Engineer: The target is N-(5'-phosphoribosyl)anthranilate isomerase from Acinetobacter calcoaceticus: MRTRAKICGITRSQDVQAAVSAGADAIGLVFFPPSPRHVSIAQAQALLQHIPAYVQVVGLFVNATADQIKSVLDCVALDVLQLHGDETPEQCQEIALQCKRRWYKAIQVKPELDVVDEVQRYQAAGASAVLLDAWHPELKGGTGHQFDWSKFPKLDIPLILAGGLTPENVVDAIQTTHAFAVDVSGGVEAAKGIKDKQLIERFMQGVQCGSAK

The starting design is a 92-residue minibinder: SAVEAAQAQLEELVRAMAAYANEEGIDVLIKALEDAKDEEEFEETRPEKLREFERVNPYLKDSMEYLMDIIAKNLGGGLDLDRLIEIAEEAR

How does it sit?

Analyst: All structures and binding effects here are computed, not measured. The binder's L13, A16 and Y20 on helix 1, with L60 and S63 on helix 4, surround the target's F32–P34 loop segment. Also on helix 4, Y59 reaches target V62, G85 and D86, Y66 lies against target P36 and K192, and D62 and E65 form salt bridges with target R37 and K192, respectively.

Engineer: The first round combines A16I, R51L, E54V and D62K. A16 touches target P33 and P34, D62 meets target P36 and R37, and the others lack steady contacts. What happens?

Analyst: The modelled interface deteriorates sharply, and the binder cannot be placed reliably. Putting a positive charge beside target R37 is a plausible cause, though no swap is isolated.

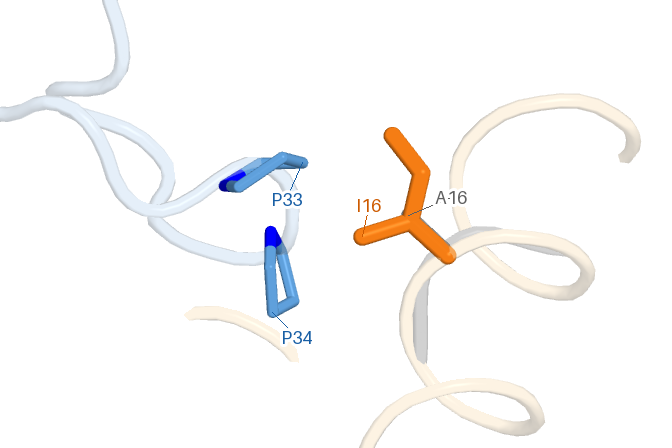
A16I overlaid on the earlier pose, with the old side chain gray, the new one orange, and target P33 and P34 blue. Dashes in these pictures mark polar contacts in a single prediction; the discussion ignores those that don't recur across predictions.

Engineer: What about A16Y with Y59M? A16 rests on the target's proline pair, and Y59 hydrogen-bonds to target D86 and the G85 backbone.

Analyst: The pair is predicted to be harmful. Y16 still touches both prolines, while M59 meets target V62 and H84 but loses F32 and the hydrogen bonds. The missing ring and hydroxyl may matter, as may the bulk at binder position 16.

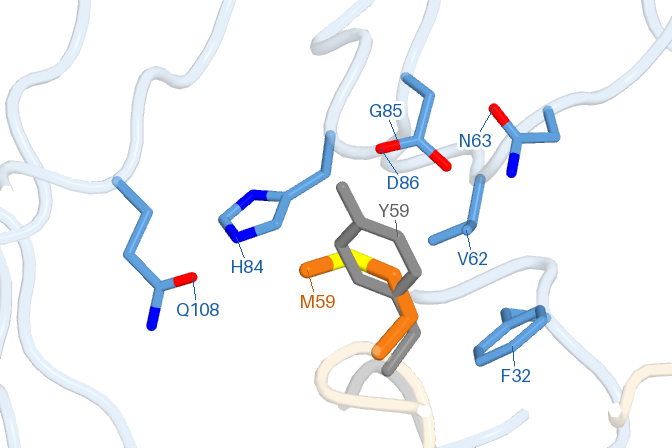
Y59M among target F32, V62, H84, G85 and D86.

Engineer: And E65W alone, replacing the glutamate paired with target K192?

Analyst: It is inferior by the score. Tryptophan touches that lysine but cannot form a salt bridge. Binder D62 picks one up with it, apparently without making up the loss.

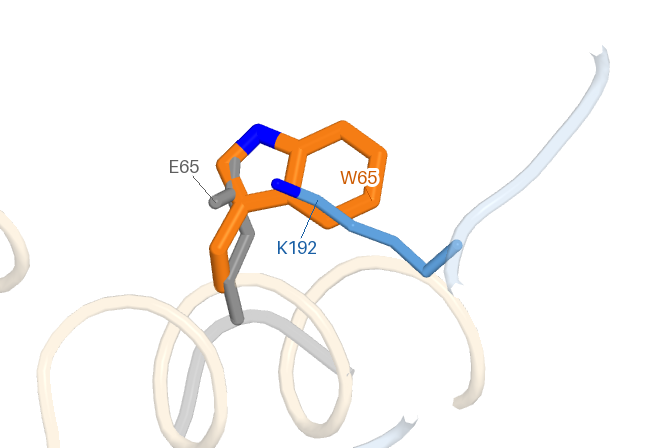
E65W beside target K192.

Engineer: Next come E54F and K61Y, where neither original residue has a steady target contact.

Analyst: The modelled interface improves, making this the current lead. F54 meets target Q108, H136 and P137, and Y61 meets target W135 and P137. The rings probably help by covering an additional loop, though their shares cannot be separated.

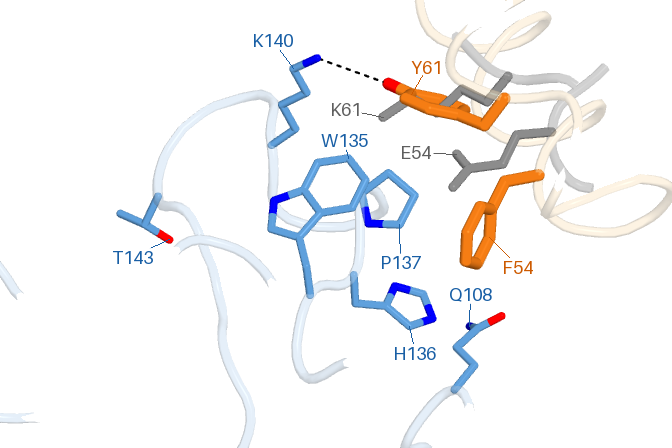
E54F and K61Y with target Q108, W135, H136 and P137.

Engineer: How does K31R fare? That helix 2 lysine has no regular target partner.

Analyst: It is predicted to be harmless but brings no gain, so it is not kept. Arginine preserves the charge and likewise finds no partner.

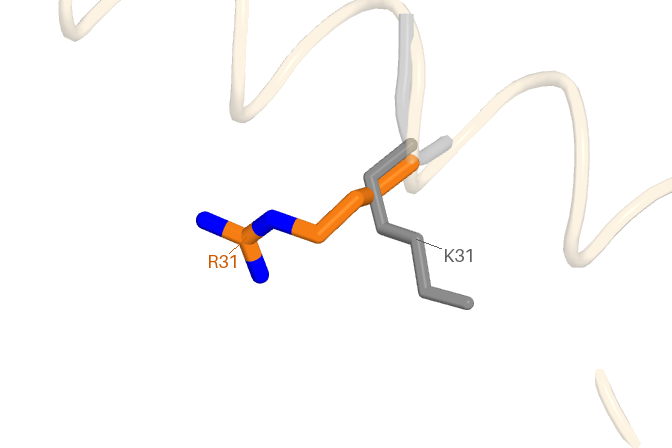
K31R, with no target residue close enough to draw.

Engineer: What of Y61N with E65A? Y61 covers target W135 and P137, and E65 pairs with target K192.

Analyst: This is inferior to the current lead by the score. N61 only grazes target W135, and A65 hardly reaches target K192. Lost ring packing and lost charge pairing could both contribute.

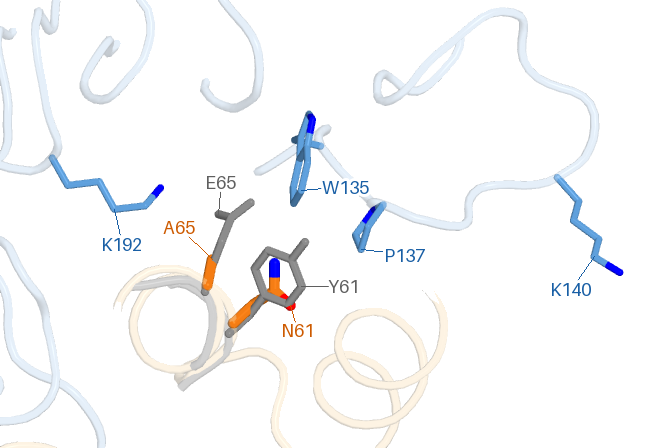
Y61N and E65A with target W135, P137 and K192.

Engineer: Now take L13D, R51Q, F54R and D69E. L13 touches target P34 and F54 meets target Q108, H136 and P137, while R51 and D69 just brush target E138 and K192, respectively.

Analyst: Together they are predicted to be very harmful. Q51 hydrogen-bonds to the target's E138 backbone, E69 pairs with target K192, and R54 meets target W135 and P137. However, binder positions 13 and 16 leave the proline pair, and Y61 loses target W135. The new polar contacts seem a poor trade for nonpolar packing.

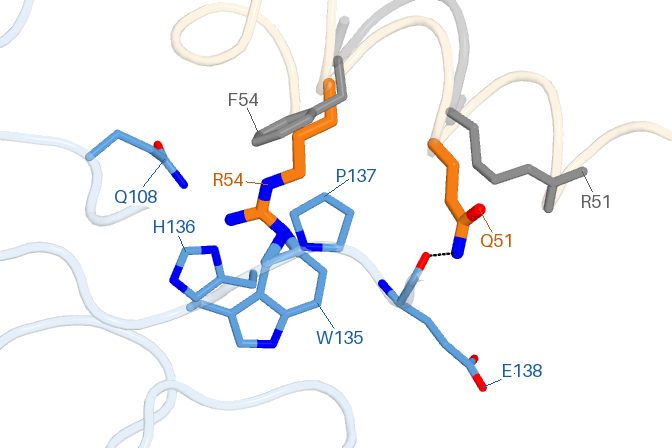
F54R and R51Q near target W135, P137 and E138.

Engineer: What does E65W do on the current lead, where E65 still bridges to target K192?

Analyst: The modelled interface deteriorates again. W65 leans on the lysine and binder D62 takes over the salt bridge, as before, reinforcing the case for an acid at position 65.

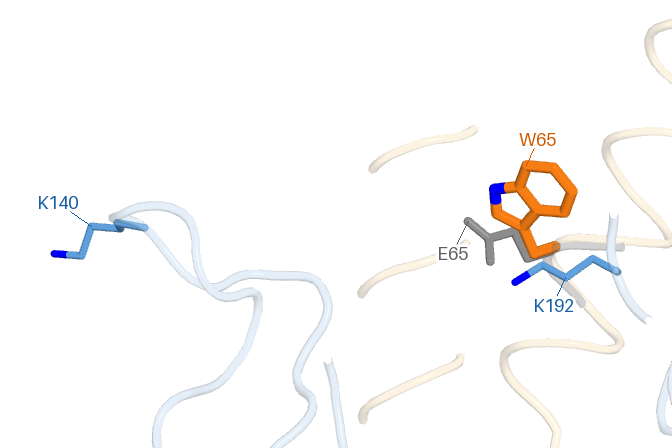
E65W with target K140 and K192.

Engineer: And F53I? F53, on helix 3, makes no lasting target contact.

Analyst: That swap is predicted to be helpful and joins the current lead. I53 also stays off the target, but binder R51 gains a salt bridge with target E138. Helix 3 may settle differently, an indirect effect the contacts cannot establish.

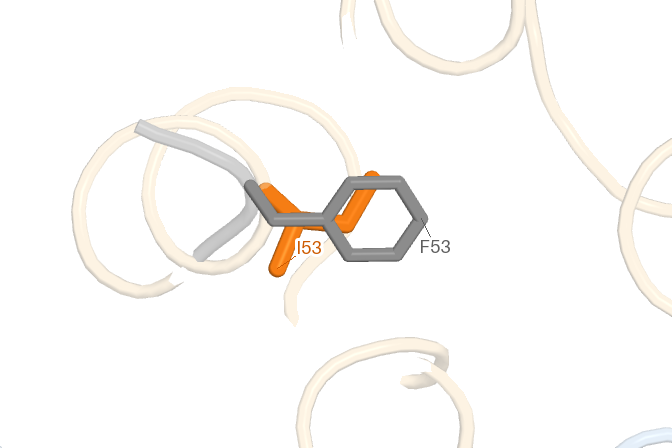
F53I, with no target residue within drawing range.

Engineer: This round has M17R, F54M, D62E and E65K. M17 skims target P34, F54 covers target Q108 and W135–P137, and the two acids pair with target R37 and K192.

Analyst: It is far inferior by the score, with no dependable placement. Repulsion between binder K65 and target K192 is one suspect among several.

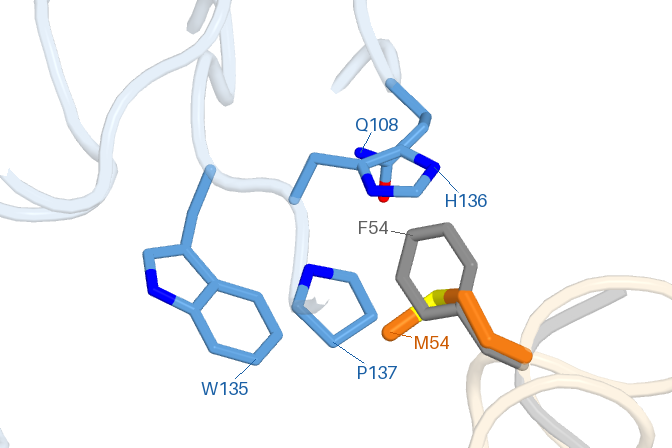
F54M overlaid on the earlier pose, beside target Q108, W135, H136 and P137.

Engineer: What about Y59N, L60I, S63I and Y66I on helix 4? Y59 hydrogen-bonds to target D86 and S63 to the target's P34 backbone. L60 touches target F32 and P34, and Y66 target P36 and K192.

Analyst: The modelled interface deteriorates greatly. N59, I63 and I66 retain some packing, but both hydrogen bonds vanish, and binder I60, L13 and A16 disengage. Isoleucine has no hydroxyl to replace serine's, and its branching near the backbone may fit poorly here.

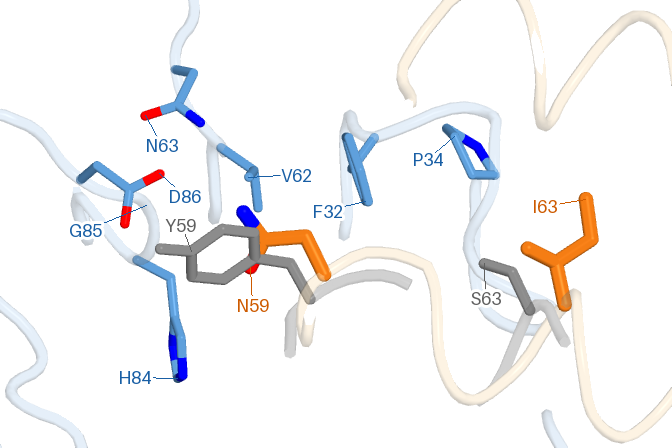
Y59N and S63I with target F32, P34, V62 and D86.

Engineer: Next are P47D and L50A on helix 3, N74Y on helix 4 and R83Y on helix 5. None of the originals steadily touches the target.

Analyst: The combination is superior by the score and becomes the current lead. The new residues stay off the target too. Binder R55 replaces R51 in the salt bridge to target E138, and E65 loses packing against target K192 but keeps its charge pairing. These contacts do not explain the gain.

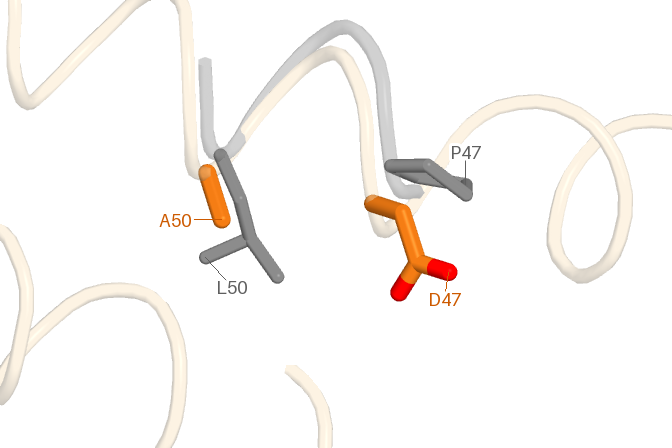
P47D and L50A, with no target residue near enough to show.

Engineer: How about R51Y, where the arginine lies against target P137 and E138?

Analyst: The modelled interface holds level, so R51 stays. Y51 meets target P137 and L139, and binder E48 also reaches that leucine, but R55 loses its bridge to target E138. Gains and losses may cancel.

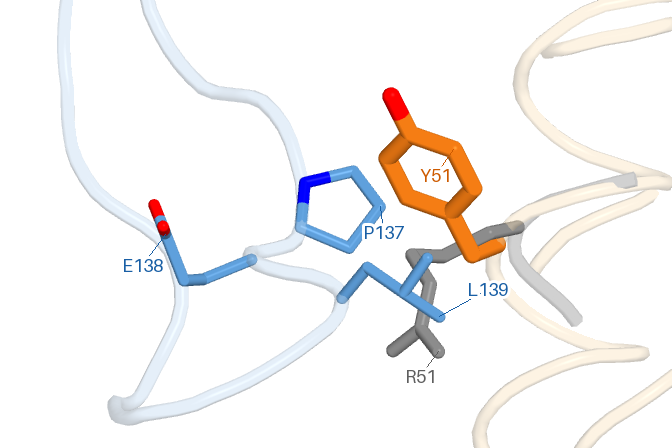
R51Y beside target P137, E138 and L139.

Engineer: And Y61R with Y66R? Y61 sits on target W135 and P137, Y66 on target P36 and K192.

Analyst: They are predicted to be severely harmful, leaving no trustworthy binding arrangement. Arginines probably suit these ring surfaces less well than tyrosines, and R66 may repel target K192.

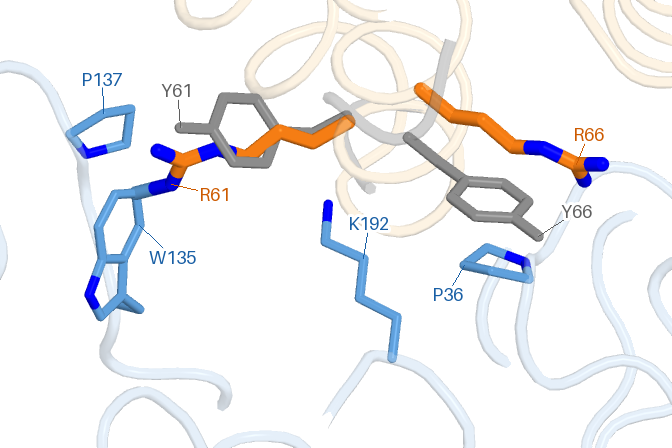
Y61R and Y66R with target P36, W135, P137 and K192.

Engineer: Consider A16R, R55Y, S63F and E65W. A16 and S63 sit at the target's proline pair, while R55 and E65 bridge to target E138 and K192.

Analyst: By the score this is much inferior, and the binder's position becomes uncertain. E65W is already unfavorable alone, and large side chains at binder positions 16 and 63 may crowd the loop.

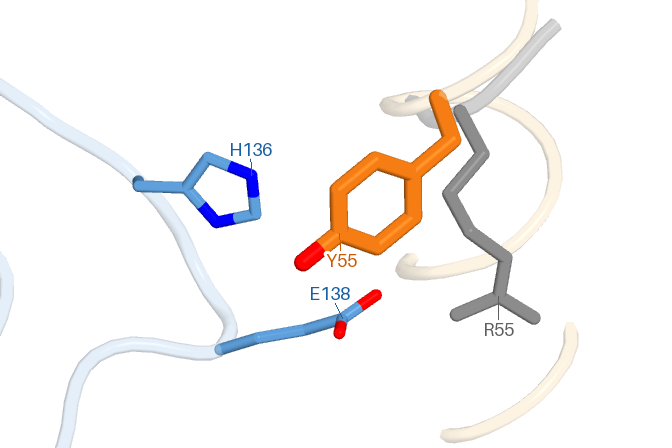
R55Y overlaid on the earlier pose, near target H136 and E138.

Engineer: What does R55E do by itself, given R55's salt bridge with target E138?

Analyst: It is predicted to be harmless, though the current lead stands. E55 has no steady target contact, suggesting that this bridge is dispensable.

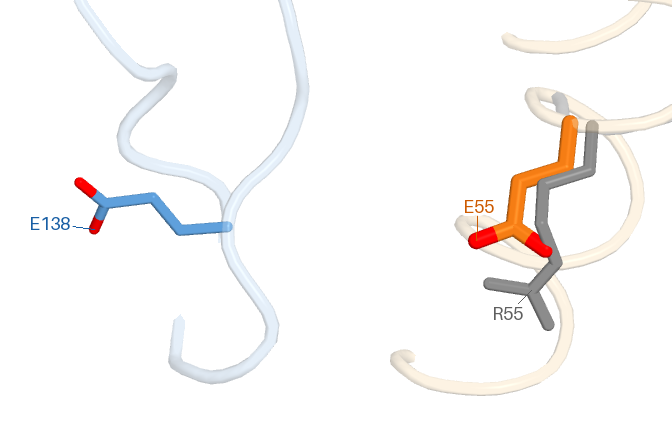
R55E beside target E138.

Engineer: And Y20F, where the tyrosine covers target F32, P33 and P34?

Analyst: It is about equal by the score and is not carried forward. Phenylalanine keeps the same contacts, so the ring probably matters more than the hydroxyl.

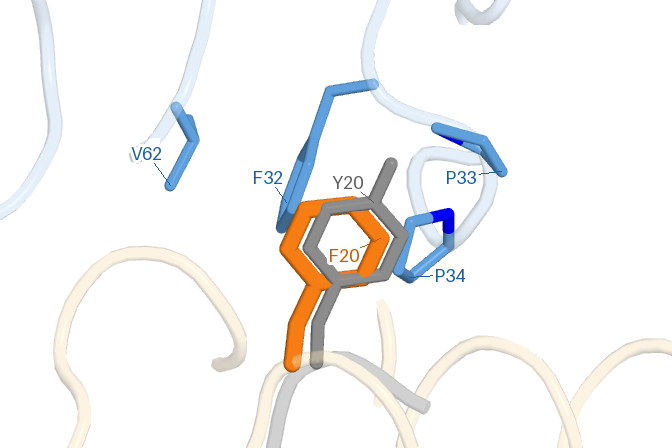
Y20F with target F32, P33 and P34.

Engineer: Which design comes out best overall?

Analyst: The one carrying P47D, L50A, F53I, E54F, K61Y, N74Y and R83Y. It is far superior to the start by the score, with a confidently predicted interface. Its sequence is: SAVEAAQAQLEELVRAMAAYANEEGIDVLIKALEDAKDEEEFEETRDEKAREIFRVNPYLYDSMEYLMDIIAKYLGGGLDLDYLIEIAEEAR

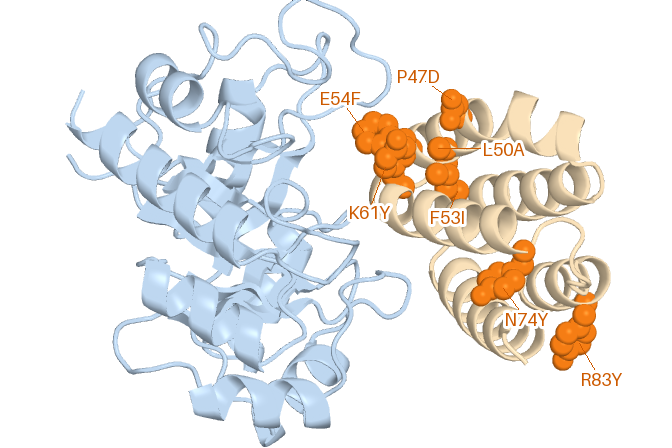
The final complex, with the target pale blue, the binder pale orange and side chains that differ from the start as orange spheres.

Engineer: So what does this target want from a binder?

Analyst: The predictions favor nonpolar cover over two target loops. The binder's L13, A16, L60, Y66 and an aromatic ring at 20 cover target F32–P36, while its F54 and Y61 cover target W135–P137. Binder hydroxyls add polar anchors: S63 to the target's P34 backbone, and Y59 to target N63 and D86. Acids at binder positions 62 and 65 complement target R37 and K192, whereas a salt bridge to target E138 looks optional.

The predictions disfavor replacing binder E65, putting positive charges opposite target R37 or K192, removing the interface rings, and adding charge or bulk around target P34. Only the E65 warning rests on an isolated swap, and the others are inferred from combinations.